# Reading an antibody interface on a bacterial ester cyclase

A proline sits in a loop of a bacterial ester cyclase, offering an antibody both a ring to lean on and a backbone carbonyl to hydrogen-bond. Beyond it, the site spreads across strands and helices dotted with acidic side chains. Here we compare a series of antibody Fv variants to see what suits that surface.

Target sequence: MSLERNKSLVAQFYGALERADFDAVAAMCSADFVFYGQIDSPRPGIEGFIEAEKKHLDAFENLTMTPQMLVAEGDRVAAYVVVEGDHVGEFYGVPPTGAHLRMSMLNLFTIVDGKVTEKRAHYDRLDHIEQLTAGR

Starting design: VH: QVQLVQSGAEVKKPGASVKVSCKASGYNFMKSLMHWVRQAPGQGLEWMGRIVPKTGLTKYAPRLQDRVTMTRDTSTSTVYMELSSLRSEDTAVYYCARFRVKATDNKAVWGQGTTVTVSS VL: DVVMTQSPLSLPVTLGQPASISCKSSQSRPDPRLIKKLNWFQQRPGQSPRRLIYKGSNLASGVPDRFSGSGSGTDFTLKISRVEAEDVGVYYCMQTIESLSTFGQGTRLEIK

Structure prediction before any mutation:
């Protein structure tokens, strides 16, 4: 699979998440998909990932997920993603503040035979919480 | 099933205040922003502001922020918009609206509108 | 403050012909997020507005597929492939930036 096809799959993945098209997200992932929200904390299975993402999407109104840069090498795609939204539900234990969250994440995808088999997230949770609570 | 029902028409004199209510039903009131939009006769739509129903926190259009106050009552699923120091140019239809999009609910919901007439 | 400028302000169209409405943001730089924050509303005479398009190009439920939305940078377009009598009304774009929403001034569509 070409590097451009792998980048395109990752862009489609974020588009589907942003639309809450979880059937499309699941179809892009392999049966042995594993998500790492933290380095040593594997969460196997697409269904658990989707349930977590539903809670995140539910917490924000006007949510956008924009891959600003995609870098591919071998079976891997690194995605620099900007996520924005208006805080209307519980997120990281914080009750809704109405604050506009603008956060960046770096996500590393592994793609085998046209399917995402692994996603590793890297993000600054403290920055996110500070943005949500700054106007306390 | 989703509904926003607003209070009735008001006639006010310049310098007075008006408070319009909007009662929500058929969805999770606590998880969607509530917006207020007005439309003067023959004119376009003007966004006034929005409120977080769970916490009461607000954001207002800069041009109106000195005169508009939005509040809510979570026990009755009702939001309120109060506009003070009324002028004739505040004559308009005032709408509450829910704009939130979900996978299974992508329609905007608008209240029926409340006519406020400011005349001497 | 972001200003959304629509053109034309008045759009007479022959039944069955296409129509195109432009909406431009006053932001000075292209922002790839702007299309994702754009809505189009239709207001028929005497009615509350209804959503046609959300997130730039997605049809709201019940909206005919003769409507489409597109755009990039600061320039956005609503198209109607074949205008019908029921399409008479005023069309508004709306964009939300950092929880502040702004409507365009409206485009009145009329049948010639």
């Amino acid at each position: 699979m070409s590097l451009e096809r792998n980048k395109s799959l990752v862009a489609q993945f974020y588009g589907a998440l942003e639309r809450a098209d979880f059937d499309a997200v699941a179809a892009m992932c392999s049966a042995d998909f594993v998500f790492y929200g933290q380095i040593d904390s594997p969460r196997p299975g697409i269904e658990g990932f989707i349930e977590a993402e539903k809670k995140h999407l539910d917490a924000f109104e006007n949510l956008t997920m924009t891959p600003q840069m995609l870098v591919a090498e071998g079976d891997r795609v690194a995605a620099y993603v900007v996520v924005e939204g208006d805080h209307v539900g519980e997120f990281y234990g914080v009750p809704p503040t109405g604050a506009h969250l603008r956060m960046s994440m770096l996500n590393l995808f592994t793609i085998v035979d046209g399917k995402v088999t692994e996603k590793r997230a890297h993000y600054d949770r403290l920055d996110h919480i500070e943005q949500l609570t700054a106007g306390r | 099933q989703v509904q926003l029902v607003q209070s009735g028409a008001e006639v006010k004199k310049p310098g007075a205040s008006v408070k319009v209510s909007c009662k929500a039903s058929g969805y999770n009131f606590m998880k969607s922003l509530m917006h207020w939009v007005r439309q003067a006769p023959g004119q376009g739509l003007e966004w006034m502001g929005r409120i977080v129903p769970k916490t009461g926190l607000t954001k207002y259009a800069p041009r109106l922020q000195d005169r508009v106050t939005m509040t809510r009552d979570t026990s009755t699923s009702t939001v309120y918009m109060e506009l003070s120091s009324l002028r004739s140019e505040d004559t308009a239809v005032y709408y509450c609206a829910r704009f939130r999009v979900k996978a299974t609910d992508n329609k905007a919901v608008w209240g029926q509108g409340t006519t406020v007439t400011v005349s001497s | 403050d972001v200003v959304m400028t629509q053109s034309p302000l008045s759009l007479p169209v022959t039944l069955g012909q296409p129509a195109s409405i432009s909406c431009k943001s006053s932001q000075s730089r292209p922002d790839p997020r702007l299309i994702k924050k754009l809505n189009w509303f239709q207001q028929r005479p005497g009615q509350s507005p209804r959503r046609l398009i959300y997130k730039g190009s997605n049809l709201a439920s019940g909206v005919p597929d003769r409507f489409s939305g597109s755009g990039s940078g600061t320039d956005f377009t609503l198209k109607i492939s074949r205008v019908e009598a029921e399409d008479v009304g005023v069309y508004y774009c709306m964009q939300t930036i950092e929880s502040l929403s702004t409507f365009g001034q409206g485009t009145r569509l009329e049948i010639k």

All structures and outcomes here come from computation, and none has been checked at the bench. Each round mutates the template, meaning the best design so far, and is judged against it. Binder residues are marked VH (heavy chain) or VL (light chain), and are numbered sequentially along each chain rather than by an antibody scheme.

## Round 1: VH T55->E

Problem: What happens when VH T55->E puts an acid in CDR-H2?

Solution: The variant is a far poorer predicted binder. VH T55 rests against that loop proline, target P96, and hydrogen-bonds to its backbone. With glutamate, the antibody cannot be placed reliably. A likely reason is that the longer, charged side chain cannot donate a hydrogen bond as threonine does.

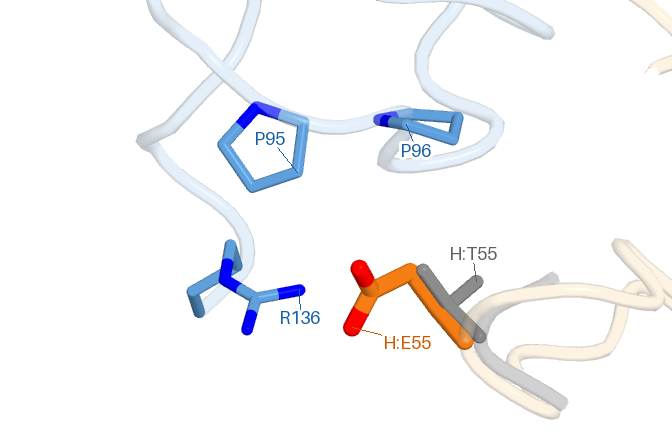
VH T55->E beside target P95, P96 and R136, with the old side chain in gray, the new one in orange and target residues in blue. In every panel, a dashed line is a polar contact in that particular model; a bond that most other predictions lack is treated as absent in the text.

## Round 2: VH T55->W

Problem: How does an aromatic ring, VH T55->W, fare in the same place?

Solution: It scores far below the template. Again no dependable pose emerges, so there are no new contacts to read. Since two very different replacements fail, the spot beside target P96 probably needs threonine's small size, its hydroxyl, or both.

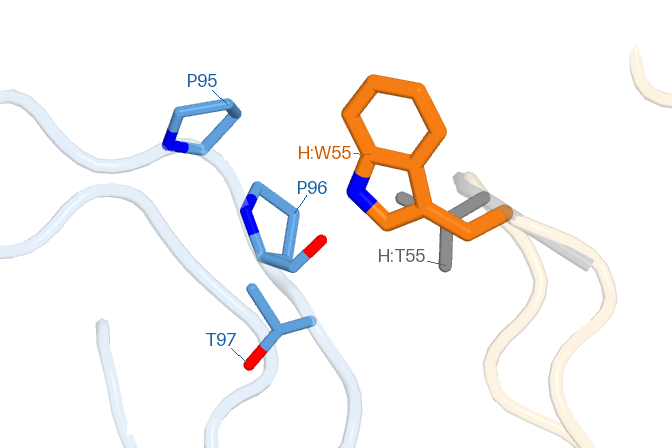
VH T55->W with target P95, P96 and T97.

## Round 3: VL R33->S

Problem: What does shortening a CDR-L1 side chain with VL R33->S do?

Solution: The mutation is predicted to improve binding and enters the template. Arginine lies against target T66 and forms a salt bridge with target E84, but also sits near the positive target R102. Serine keeps a hydrogen bond to E84, and neighbouring VL P32 settles onto T66. Relief from crowding or repulsion may outweigh the lost salt bridge, although VL K37 now brings its own charge near target R102.

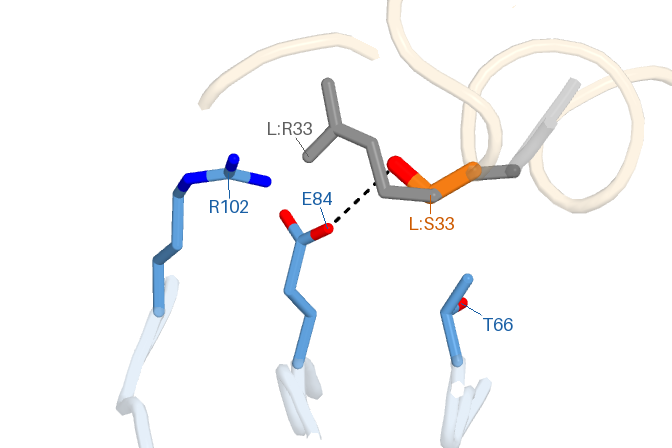
VL R33->S with target T66, E84 and R102.

## Round 4: VH F99->K

Problem: What follows when VH F99->K trades a CDR-H3 ring for a charge?

Solution: The result is a poorer predicted binder. Phenylalanine only grazes target E61 and N62, and lysine only grazes N62. Elsewhere, packing appears at target A20 and N62, while VH L33 stops packing against target E61 and VL P32 leaves target T66. The ring may matter mainly for shaping the antibody's own loop.

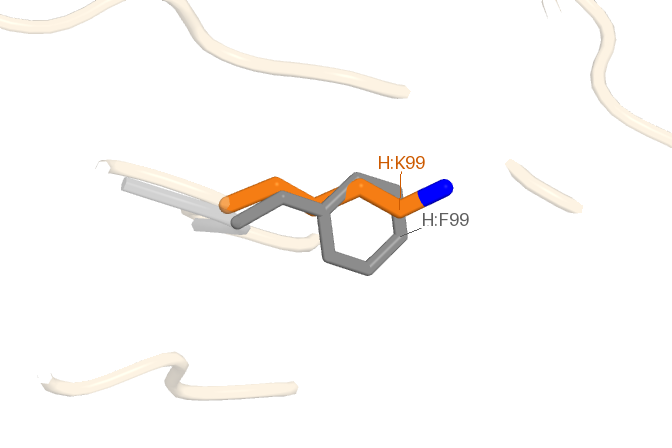
VH F99->K, with no target residue near enough to draw.

## Round 5: VL S99->G

Problem: Does removing a CDR-L3 side chain with VL S99->G matter?

Solution: Predicted binding is about the same, and the template stays. Serine hydrogen-bonds to the backbone of target G98, whereas glycine merely brushes target H100. That bond appears to be dispensable.

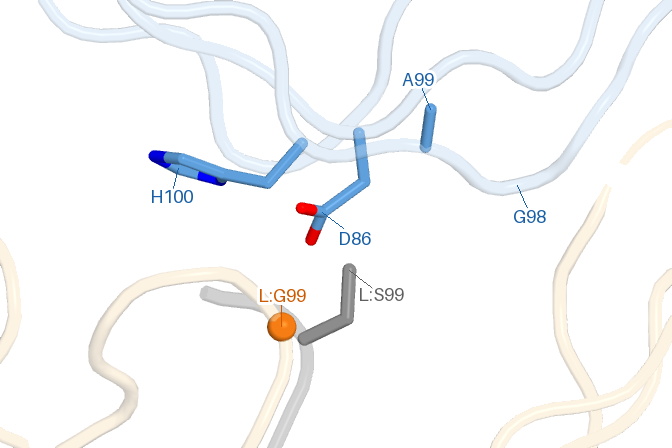
VL S99->G with target D86, G98, A99 and H100.

## Round 6: VH R50->H

Problem: How does CDR-H2 respond to VH R50->H?

Solution: The variant scores level with the template and is set aside. Arginine lies against target G98 and bonds to its backbone, while the shorter histidine hardly reaches it. New contacts may compensate: VH T55 with target P95, VH K102 with the backbone of target L57, and VL P32 with target Q68.

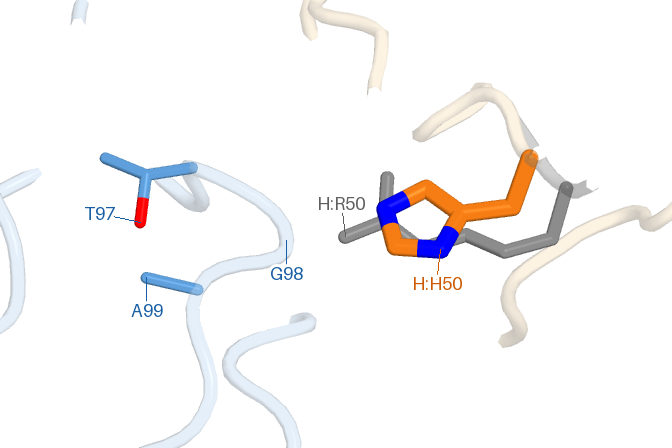
VH R50->H with target T97, G98 and A99.

## Round 7: VH L33->R

Problem: What is the effect of a positive charge in CDR-H1, through VH L33->R?

Solution: It is predicted to impair binding severely. Leucine nestles against target E61 and V88, with a backbone hydrogen bond to E61. The arginine variant yields no trustworthy pose. Despite the nearby acid, this spot may lack room for a long, charged side chain.

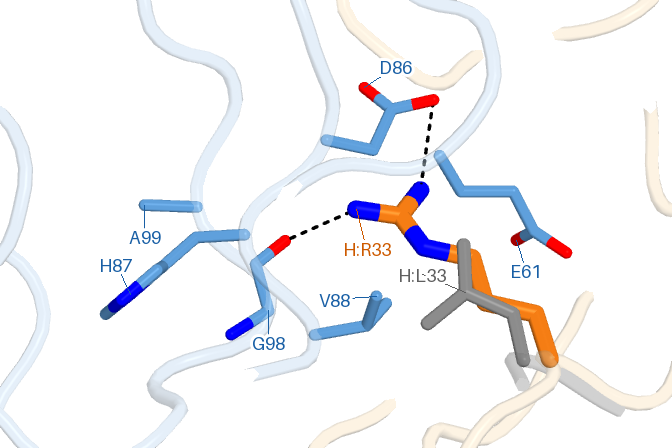
VH L33->R among target residues including E61, D86 and V88.

## Round 8: VL S99->T

Problem: What does an extra methyl group in CDR-L3, from VL S99->T, change?

Solution: The variant is neither a better nor a poorer predicted binder, so serine stays. Threonine exchanges the bond to the target G98 backbone for packing against target D86 and H100, while VL P32 slips off target T66. Together with the glycine result, this suggests that several small residues serve equally well.

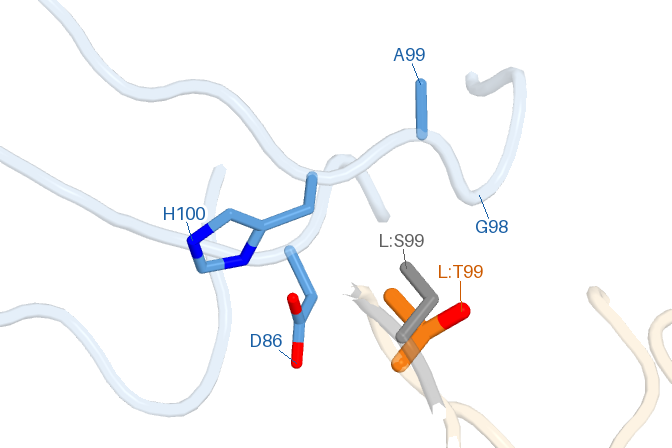
VL S99->T with target D86, G98, A99 and H100.

## Round 9: VL K36->N

Problem: What happens when VL K36->N removes a charge from CDR-L1?

Solution: Predicted binding hardly moves, and the template is unchanged. Lysine forms a salt bridge with target E18, touches T64, and hydrogen-bonds to T66 and the M65 backbone. Asparagine retains only the T64 contact. Either those polar links are worth little, or gains elsewhere, such as a bond from VL S33 to target R102, offset them.

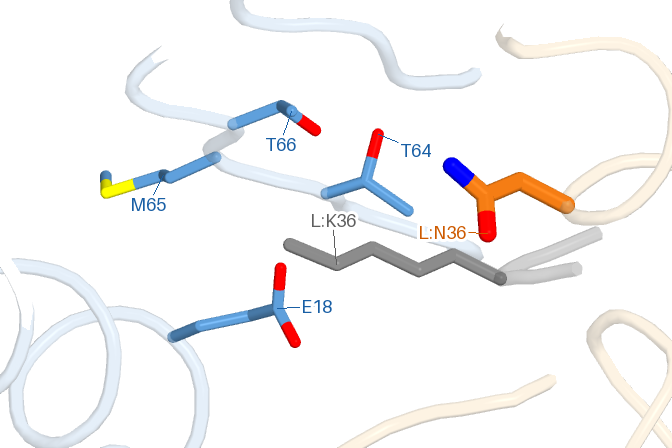
VL K36->N with target E18, T64, M65 and T66.

## Round 10: VH F99->T

Problem: How does a small, neutral residue do in CDR-H3, with VH F99->T?

Solution: It scores below the template. Phenylalanine's faint touch on target E61 and N62 gives way to no lasting contact, which hardly explains the drop. As both lysine and threonine fall short, a supporting role for the ring within the antibody is plausible.

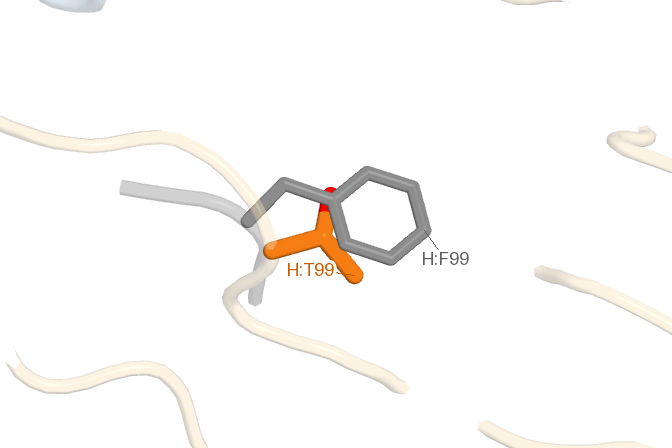
VH F99->T, with no target residue close enough to show.

## Round 11: VL S101->R

Problem: What comes of placing a long, basic side chain in CDR-L3 with VL S101->R?

Solution: This variant is a far better predicted binder and becomes the template. Serine has no steady partner on the target, but arginine reaches target D86 and forms a salt bridge. VH R100 also gains a salt bridge with target E61, as VH L33 stops packing there. VH K102 bonds to the target F60 backbone, and VL P32 meets target Q68. The gain probably comes from pairing an acid with a previously idle position.

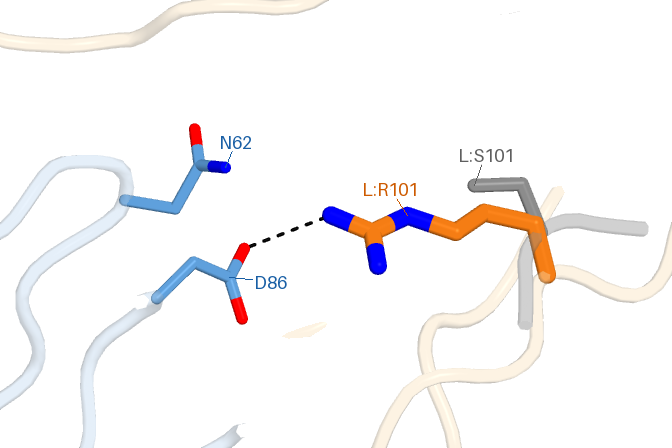
VL S101->R with target N62 and D86.

## Round 12: VH M30->L + VL K37->R

Problem: What do two conservative swaps in CDR-H1 and CDR-L1, VH M30->L + VL K37->R, do together?

Solution: The pair scores above the template, and both are carried forward. At VH position 30, either residue just skims target V88. VL K37 has a salt bridge with target E84 but lies close to the like charge of target R102. Arginine instead rests against target E84 and H100 and hydrogen-bonds to T64 and the N62 backbone, as suits its flat, donor-rich tip.

Nearby, VL R29 takes up a salt bridge with target E84, while VH L33 loses its backbone bond to target E61. The contacts change more around the VL mutation, but neither is tested alone, so the credit belongs to the pair.

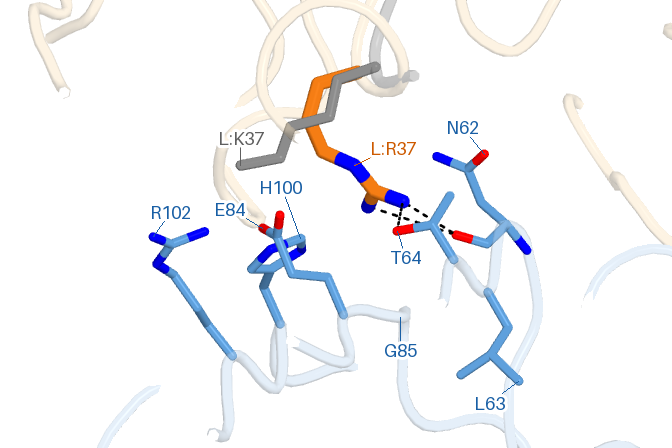
VL K37->R among target residues including N62, T64, E84, H100 and R102.

## Round 13: VL K55->W

Problem: How does a bulky ring in CDR-L2, VL K55->W, affect the design?

Solution: It scores about even with the template and is not adopted. Lysine lies along target N62 and T64 and bonds to the L63 backbone. Tryptophan covers target E18 and T64 and bonds to N62. One mix of packing and hydrogen bonding seems to substitute for the other.

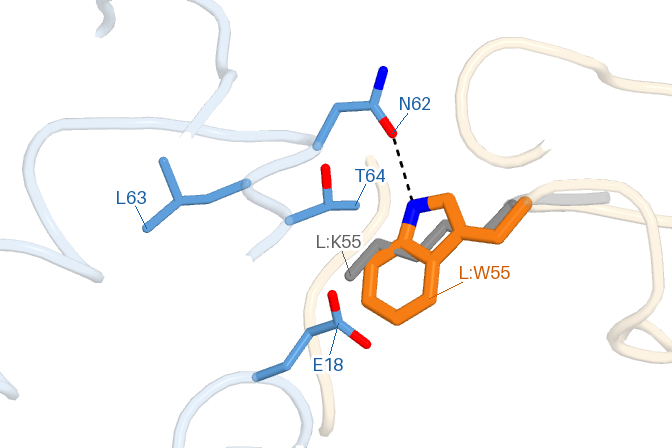
VL K55->W with target E18, N62, L63 and T64.

## Round 14: VH S32->A + VH K102->Y

Problem: What results from changing CDR-H1 and CDR-H3 with VH S32->A + VH K102->Y?

Solution: Predicted binding is essentially unchanged, and neither mutation is kept. Alanine gives up serine's hydrogen bond to target E61. Lysine touches E61 and bonds to the backbone of target D58 and F60, whereas tyrosine leans on target L57 and D58 and bonds to D58. VH L33 and VH R100 regain packing at target E61, so losses and gains may cancel.

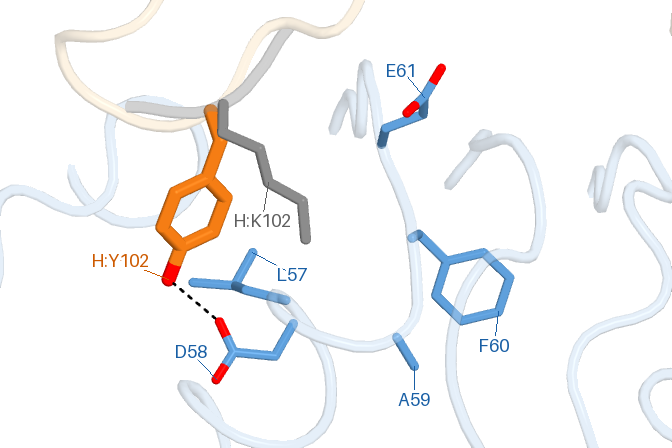
VH K102->Y with target L57, D58, A59, F60 and E61.

## Round 15: VL K36->Q

Problem: How does a longer amide in CDR-L1, VL K36->Q, compare with lysine?

Solution: The two are comparable predicted binders, and lysine remains. Like asparagine, glutamine holds on to target T64 but drops the links to target E18, M65 and T66. The salt bridge at this position again looks optional.

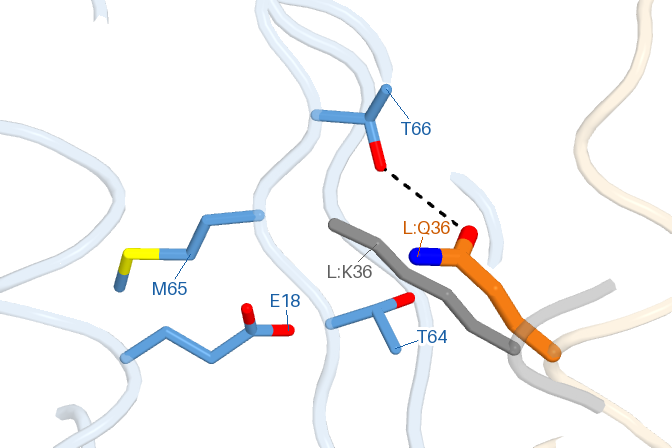
VL K36->Q with target E18, T64, M65 and T66.

## Round 16: VL I97->Y

Problem: What does VL I97->Y do in CDR-L3?

Solution: The variant scores on a par with the template, which stands. Both residues make a backbone hydrogen bond with target H100, which may be why side-chain identity matters little. The salt bridge from VL R29 to target E84 disappears without evident cost.

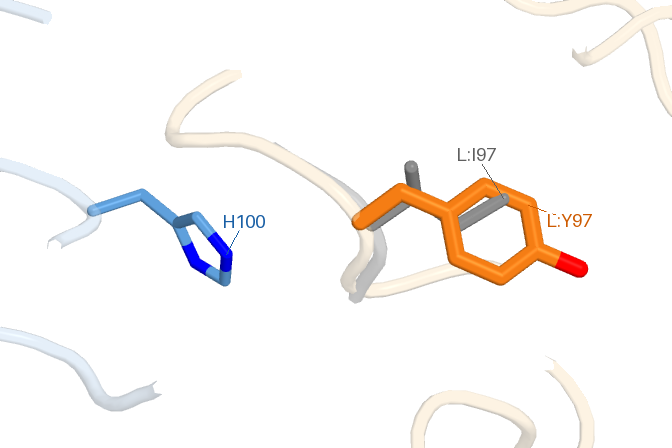
VL I97->Y with target H100.

## Round 17: VH L33->N + VH R50->F

Problem: What happens when VH L33->N + VH R50->F makes CDR-H1 more polar and CDR-H2 less so?

Solution: The pair is predicted to impair binding and is dropped. Asparagine makes a backbone bond with target E61 but loses leucine's packing against target D86 and V88. Phenylalanine still touches target G98 but cannot hydrogen-bond to it as arginine does. Earlier rounds make the leucine a reasonable suspect, though this one cannot separate the two mutations.

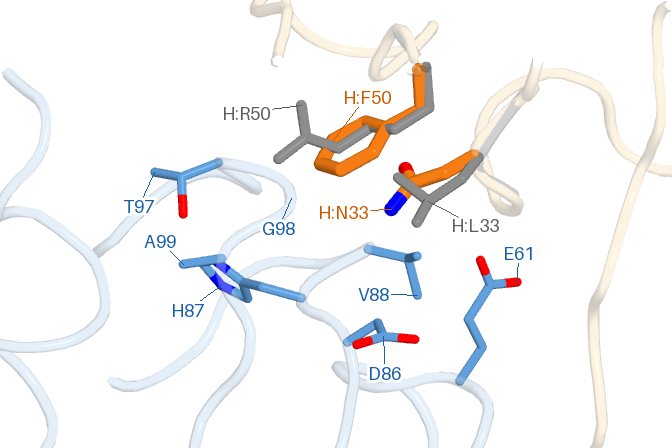
VH L33->N + VH R50->F among target residues including E61, D86, V88 and G98.

## The best design

The template from round 12 is the best of the series. It carries VH M30->L + VL R33->S + VL K37->R + VL S101->R, scores far above the start, and has a confidently modelled interface.

Final design: VH: QVQLVQSGAEVKKPGASVKVSCKASGYNFLKSLMHWVRQAPGQGLEWMGRIVPKTGLTKYAPRLQDRVTMTRDTSTSTVYMELSSLRSEDTAVYYCARFRVKATDNKAVWGQGTTVTVSS VL: DVVMTQSPLSLPVTLGQPASISCKSSQSRPDPSLIKRLNWFQQRPGQSPRRLIYKGSNLASGVPDRFSGSGSGTDFTLKISRVEAEDVGVYYCMQTIESLRTFGQGTRLEIK

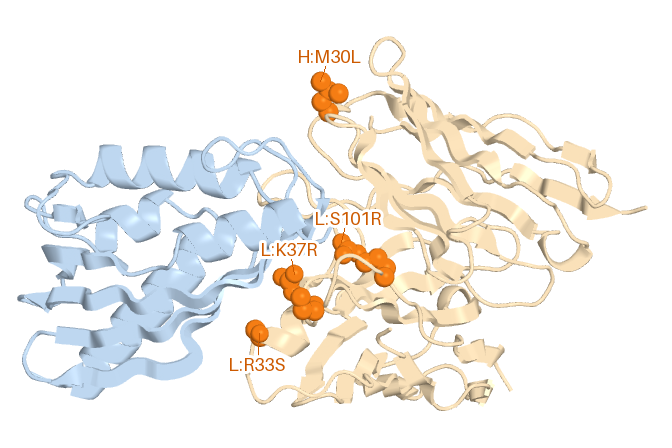
The whole final complex, with the target in pale blue, the binder in pale orange and side chains that differ from the start as orange spheres.

## What this target wants

The predictions favor positive charge in particular places. The clearest case is arginine at VL 101, reaching target D86, accompanied by VH R100 pairing with target E61. Where target E84 lies beside R102, they prefer a small, polar serine to arginine at VL 33. Arginine at VL 37, bonding to target N62 and T64, is favored in combination with leucine at VH 30.

On the heavy chain, they favor a compact hydrogen-bond donor, threonine, at VH 55 against target P96, a hydrophobic leucine at VH 33 against target V88, and phenylalanine at VH 99, even though it scarcely meets the target. VL 36, 55, 97 and 99 tolerate the replacements tried, as does VH 50 with histidine.

For predicted binding, the things to avoid are an acid or a bulky ring at VH 55, arginine at VH 33, polar replacements for the ring at VH 99, and asparagine at VH 33 combined with phenylalanine at VH 50.